The starting design was a 64-residue minibinder directed at a Co-chaperone DjlA N-terminal domain-containing protein from Cyanophyceae.

Target sequence: MSSGKSLQTTKYAEYKYNITAPVDFDVAVKYGGALMAIAGADGDLAEKEFQWYVDEQQLLIVDSQEYIETLRKFDWKNANIEELLSGISYDFPMNFRRVMLYQAIKMSRADGTYQEKEKAAVALVLNH

Starting binder sequence: MSPRERAALRRRMIDYFVEQREGVTSPEDIARLVERIRERYAGLPITDRQLGALAEALRERLES

This is the structural model for those sequences.
């Protein structure tokens, strides 16, 4: 379902990630959903990992509340990462794969666990 | 403070951060700016992780 909404980004998004344009809401949900599936590849997504992403989105997005609420309900356990990634590649800024890898690593370190399953999921992002 | 007012204040804090970044030339400047942000925007519930993210972004630019 397409919401037709955009997420306005902050000057921090430009400074840190070179993101200068609004992001389509549905594409951002696919991005965040894929990232949650990667971080939860061992079957569990720690609250600290999700909270890392929330804290970052509040710096990146001017009004992040609806986006975060949508992601909190996202069914990452049954997500198909490859399918989600296919849906974000042409509408996202340059180097989104590098950014996603960076964020996956930061989320894993926030929980203190970086497992072989998470490494496998990250490798999938790099090969897509 | 309403969620909308909080978001607007956070945006002003971010704009201030970006404006002040050009004066940051040392690790001591990073610490001073981050502490100044904490004090100037004390009414905003900024997390330590968010302040840390700002500091890290500045540090990465100094190192590049």
């Amino acid at each position: 379902m397409s919401s037709g909404k955009s997420l306005q980004t902050t000057k921090y998004a430009e400074y840190k990630y070179n993101i200068t344009a609004p992001v389509d809401f549905d594409v951002a949900v696919k991005y965040g959903g894929a990232l949650m599936a990667i971080a939860g590849a061992d079957g569990d997504l720690a609250e600290k990992e999700f909270q890392w992403y929330v804290d970052e989105q509040q710096l990146l997005i001017v009004d992040s509340q609806e986006y975060i609420e949508t992601l909190r309900k996202f069914d990452w356990k049954n997500a198909n990462i490859e399918e989600l990634l296919s849906g974000i590649s042409y509408d996202f800024p340059m180097n989104f794969r590098r950014v996603m890898l960076y964020q996956a690593i930061k989320m894993s370190r926030a929980d203190g666990t970086y497992q072989e399953k998470e490494k496998a999921a990250v490798a999938l992002v790099l090969n897509h | 403070m309403s969620p909308r007012e909080r978001a607007a204040l956070r945006r002003r804090m971010i704009d201030y951060f970006v404006e002040q970044r050009e004066g940051v030339t040392s690790p001591e400047d990073i610490a001073r700016l981050v502490e100044r942000i904490r004090e100037r925007y004390a009414g905003l519930p900024i997390t330590d992780r968010q302040l840390g993210a700002l500091a890290e972004a500045l540090r990465e630019r100094l190192e590049s």

All structures and binding outcomes described here were computed, and none was measured.

The binder engaged the target mainly through helices 1 and 3. On helix 1, R10 and R11 lay against target Q58 and V62, I14 against target T10, Y12 and L59, V18 against target K11, and F17 and R21 against target Y15. Binder loop residue T47 joined R49 and Q50 of helix 3 around target D55. Further along helix 3, L54 met target Y12, E56 paired with target K106, and A57 and R61 reached target Y15. Each substitution was made on the best design so far, termed the parent.

## Trial 1: R61Y

R61Y was evaluated for its effect on binding, and the prediction was strongly unfavorable. The helix 3 arginine had rested on target Y15 and hydrogen-bonded to its backbone. The variant could not be placed reliably on the target, so a poor fit of the rigid ring is only a possible explanation. The parent was kept.

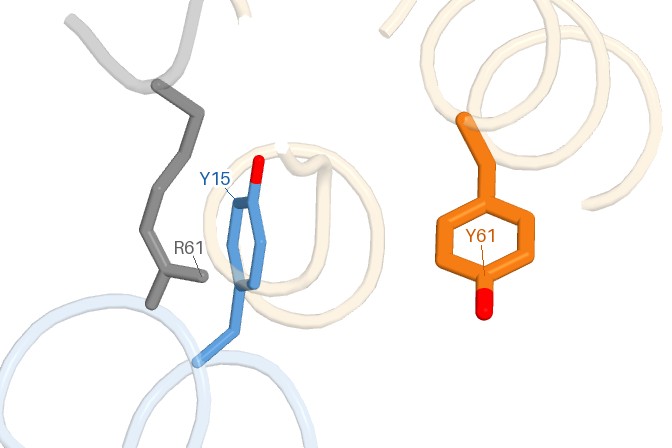
R61Y is overlaid on the parent's pose near target Y15, with the old side chain gray, the new one orange and the target residue blue. The close-ups each come from a single predicted structure, whose polar contacts are dashed; only those that persist from model to model count as bonds in the text.

## Trial 2: R11S

With R11S, the binder was expected to bind about as tightly as the parent. The helix 1 arginine had lain against target V62, whereas serine made no lasting contact. That interaction therefore appeared dispensable, although R11 was retained.

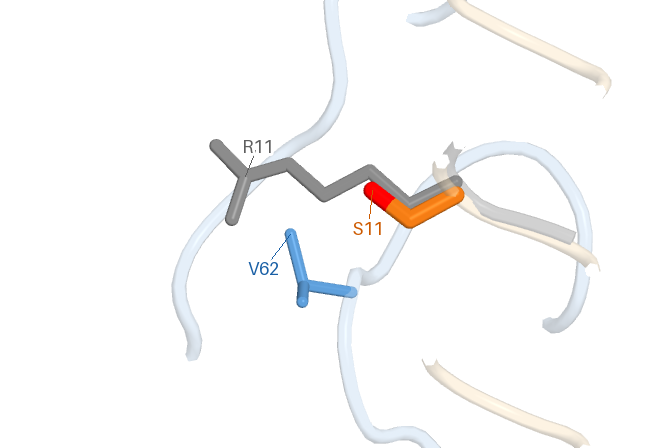
R11S is shown beside target V62.

## Trial 3: R10M

The R10M variant, set against the parent, was a roughly equivalent binder in the model. Arginine had leaned on target Q58 from helix 1; methionine only grazed target Q58 and L59, while binder D15 gained contact with target K11. A positive charge thus seemed unnecessary here. The substitution was not adopted.

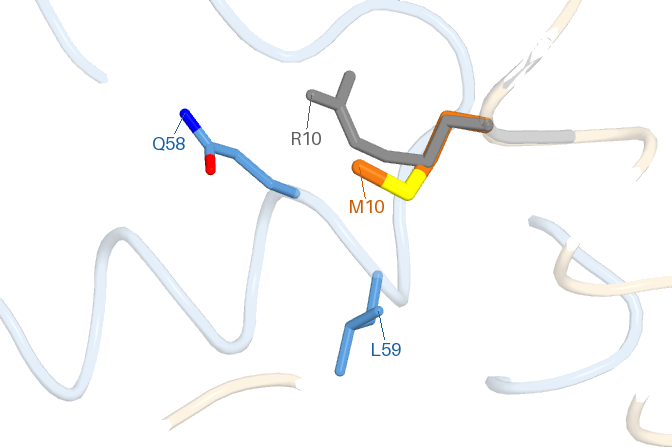
R10M is shown with target Q58 and L59, the parent overlaid on the variant's pose.

## Trial 4: A53E

For A53E, predicted binding was lower. The helix 3 alanine had lightly touched target Y12, K16, E56 and L59. Glutamate formed salt bridges with target K16 and K106 and both packed against and hydrogen-bonded to target W52, but it also approached the negative charge of target E56. That repulsion, together with the lost hydrogen bond from binder T47 to target D55, may have outweighed the gains. Alanine was kept.

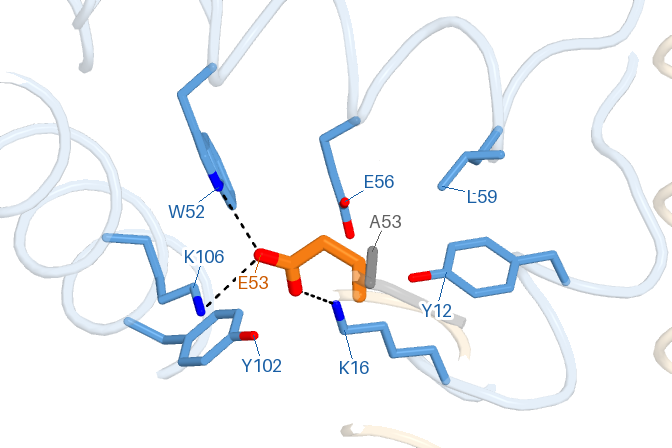
A53E is shown among target Y12, K16, W52, E56, L59, Y102 and K106.

## Trial 5: R10S

The R10S variant was predicted to bind the target far worse and was discarded. Serine gave up the contact with target Q58, and the binder shifted. Binder T47 and Q50 lost hydrogen bonds to target D55, and binder R49 exchanged target W52 for Q51. New contacts from binder D15 and A57 to target K11 and Y12 did not compensate. Since methionine had been tolerated, side-chain length probably mattered more than charge.

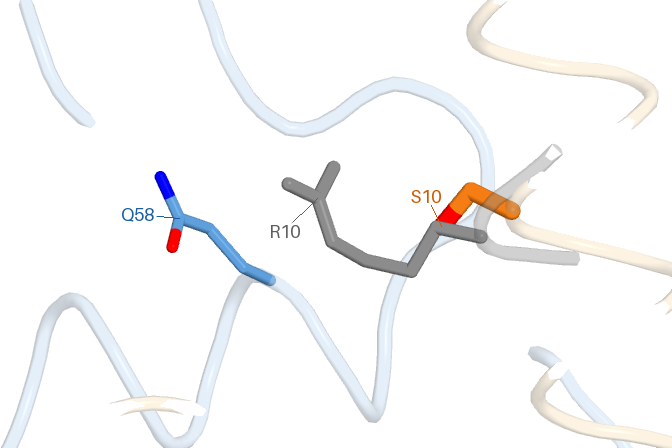
R10S is shown beside target Q58.

## Trial 6: R10A

R10A was assessed, and its computed effect on binding was strongly unfavorable. Alanine likewise failed to hold target Q58, and the pose moved with the same losses at target D55 and W52, despite a new salt bridge from binder E60 to target K106. Because alanine favors helices, this pointed to insufficient reach more than to helix destabilization. R10 remained.

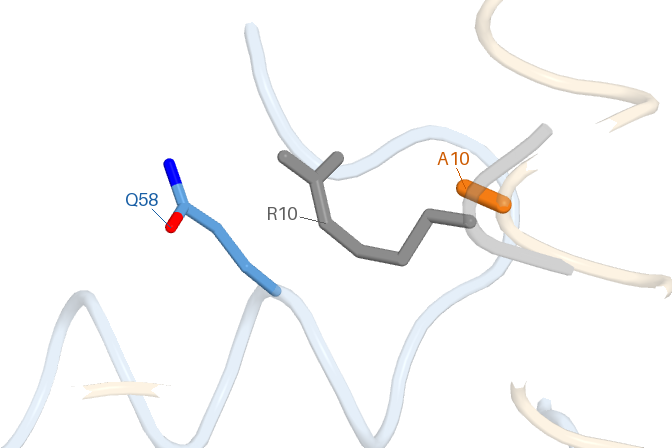
R10A is shown beside target Q58.

## Trial 7: R49Q

With R49Q, the binder was expected to bind more tightly. The helix 3 arginine had lain against target W52 and D55, forming a salt bridge with the latter. Glutamine preserved the packing and traded that bridge for a hydrogen bond to the target W52 backbone. Elsewhere, binder E56 gained a hydrogen bond to target Y102, and binder E60 a salt bridge to target K16. A smaller, neutral residue may have let the helix settle better. This variant became the parent.

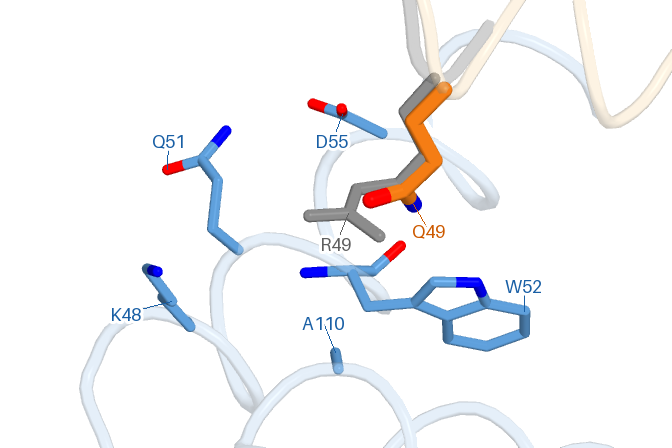
R49Q is shown with target K48, Q51, W52, D55 and A110.

## Trial 8: R21K

Compared with the parent, the R21K variant was modelled as a similar binder. Lysine, also long and positive, took over the helix 1 arginine's contact with target Y15. The salt bridge between binder E60 and target K16 disappeared without evident cost. The parent was unchanged.

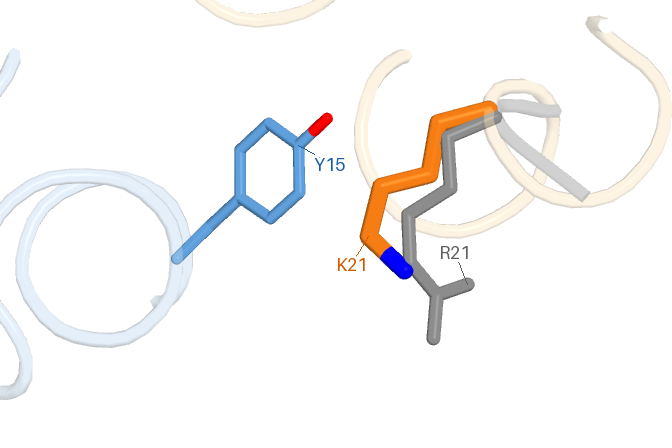
R21K is shown beside target Y15, the parent overlaid on the variant's pose.

## Trial 9: M13L

For M13L, computed binding was lower, so methionine stayed. This helix 1 residue had only brushed target L59, and leucine made no persistent contact. Binder T47 lost its packing against target D55, and binder E56 its hydrogen bond to target Y102. The direct contacts explained little; branched leucine may have altered the binder's own packing.

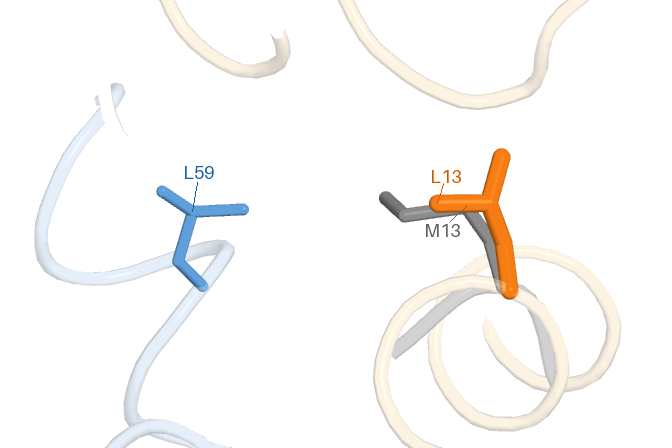
M13L is shown beside target L59.

## Trial 10: Q49G

The Q49G variant was predicted to bind about as well as the parent. Glycine lost glutamine's contacts with target W52 and only skimmed target D55. Binder T47, Q50 and E56 each lost an interaction, while binder F17, L54 and E60 gained contacts with target Y12, L59 and Y102, respectively. The earlier benefit at this position may thus have owed more to removing arginine than to glutamine's hydrogen bond. Q49 was retained.

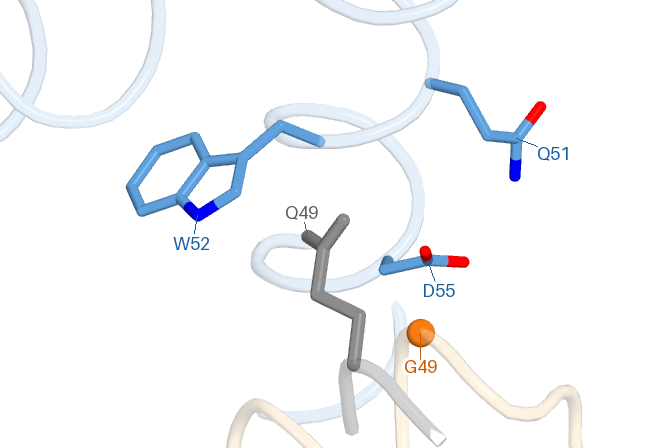
Q49G is shown with target Q51, W52 and D55.

## Trial 11: R61E

R61E was evaluated, and its predicted effect was neutral. Like arginine, glutamate lay against target Y15 and hydrogen-bonded to it. The backbone of binder A57 gained a hydrogen bond to the same tyrosine, while binder E60 lost its bridge to target K16. Taken with R61Y, this suggested that a flexible polar side chain mattered more than the sign of its charge. R61 was kept.

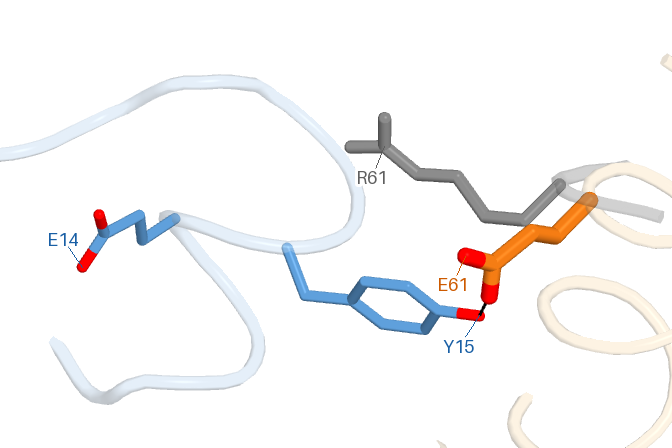
R61E is shown with target E14 and Y15.

## Trial 12: E56Q

With E56Q, the binder was expected to bind less tightly. In the parent, this helix 3 glutamate formed salt bridges with target K16 and K106 and a hydrogen bond with target Y102. Glutamine, similar in size but uncharged, maintained none of them, implying that the negative charge held it near the lysines. The substitution was rejected.

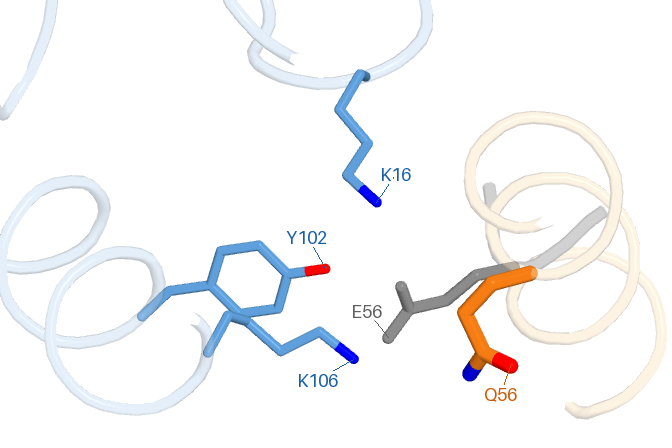
Binder E56Q is shown with target K16, Y102 and K106.

## Trial 13: L54Y

The L54Y variant, set against the parent, was predicted to be a far weaker binder and was dropped. Leucine had met target Y12 from helix 3. No dependable pose emerged for the variant, leaving its contacts unknown, but a larger ring with a polar hydroxyl may not have fitted there.

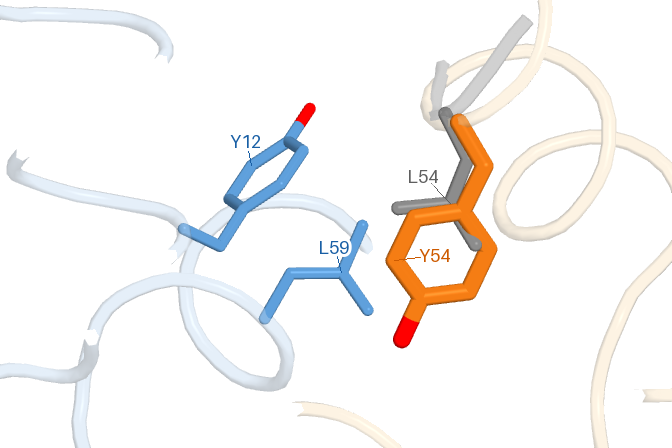
L54Y is shown with target Y12 and L59.

## Trial 14: V18F

For V18F, predicted binding was higher. Valine on helix 1 had reached only target K11, whereas phenylalanine spanned target K11, Y12 and Y15, plausibly burying more of their aromatic and aliphatic surface. Binder A7 and A53 gained contacts with target D63 and Y12, and binder R21 a hydrogen bond to target Y15. The improvement came even though binder F17 left target Y15 and binder E56 released target Y102 and K106. V18F was carried forward alongside R49Q.

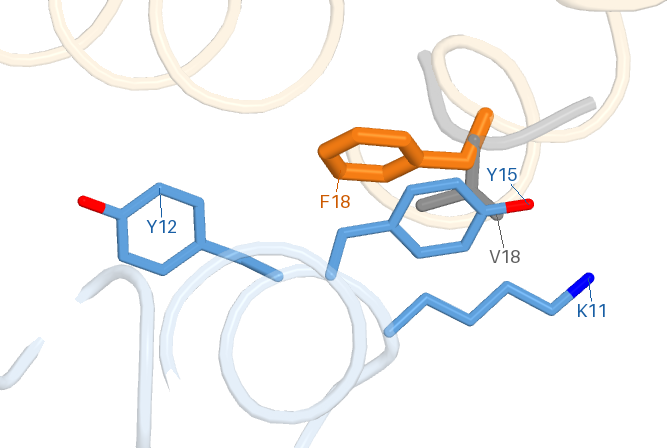
V18F is shown with target K11, Y12 and Y15.

## Trial 15: A57V

The A57V variant bound about the same as the parent in the model. Valine kept the helix 3 alanine's contacts with target Y12 and K16 and added target Y15, but binder R61 lost hydrogen bonds to target N18 and the target E14 backbone. These changes may have cancelled out. Alanine was retained.

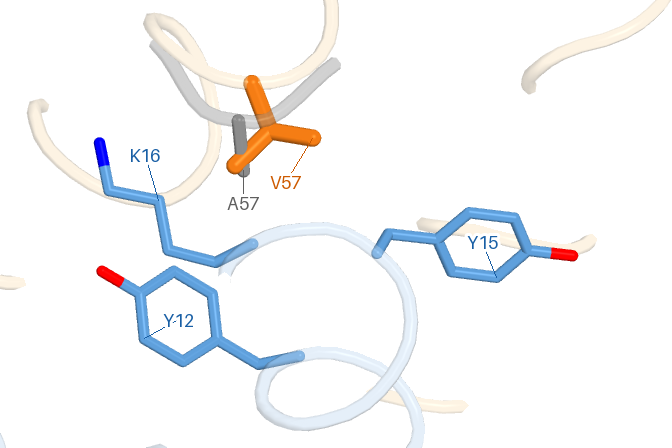
A57V is shown with target Y12, Y15 and K16.

## Trial 16: A53E

A53E was evaluated on the parent carrying R49Q and V18F, and the prediction was unfavorable. Glutamate preserved alanine's contact with target Y12 and bridged to target K106, but again sat near target E56. Binder T47 lost its hydrogen bond to target D55, and binder Q49 lost both its hydrogen bond to target W52 and its packing against target D55. Charge repulsion or crowding could explain the result on both parents. Alanine stayed.

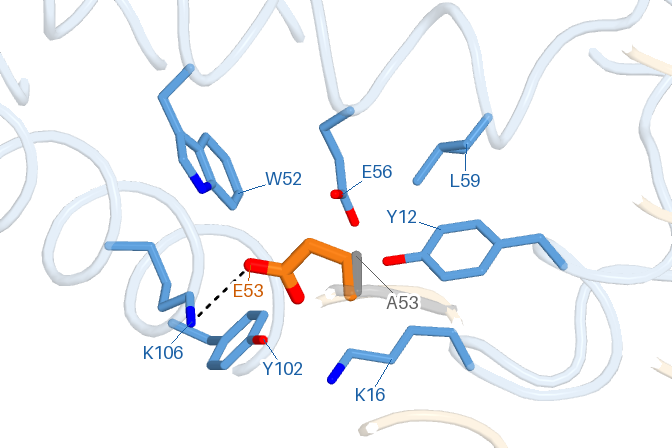
A53E is shown among target Y12, K16, W52, E56, L59, Y102 and K106.

## Final design and target preferences

The best design combined V18F and R49Q. It was predicted to bind far better than the starting design, with a confidently modelled interface.

Final binder sequence: MSPRERAALRRRMIDYFFEQREGVTSPEDIARLVERIRERYAGLPITDQQLGALAEALRERLES

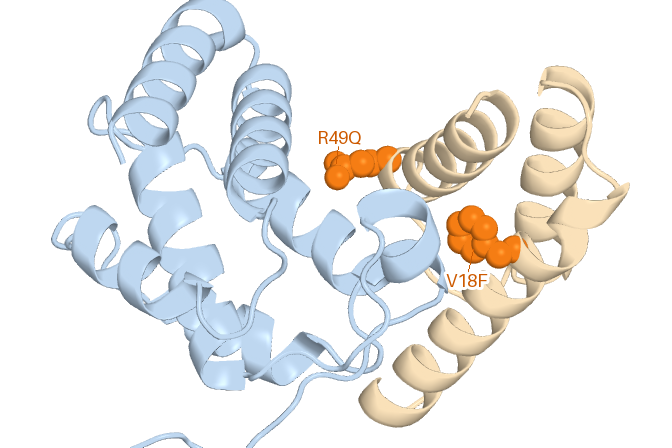
The final complex is shown with the target pale blue, the binder pale orange and the V18F and R49Q side chains as orange spheres.

The predictions favored nonpolar coverage of target K11, Y12, Y15 and L59, supplied by an aromatic residue at binder position 18 together with I14, A53, L54 and A57. Around target W52, D55 and Q58, neutral binder residues T47, Q49 and Q50 provided hydrogen bonds, although glycine also served at position 49. The roles of binder I14, T47 and Q50 were inferred from contacts alone.

Elsewhere on the binder, the predictions favored a long side chain at position 10, methionine over leucine at 13, a negative charge at 56 facing target K16, and a flexible polar residue at 61 beside target Y15. They argued against short side chains at binder position 10, arginine at 49, tyrosine at 54 or 61, and glutamate at 53, next to the target's own E56.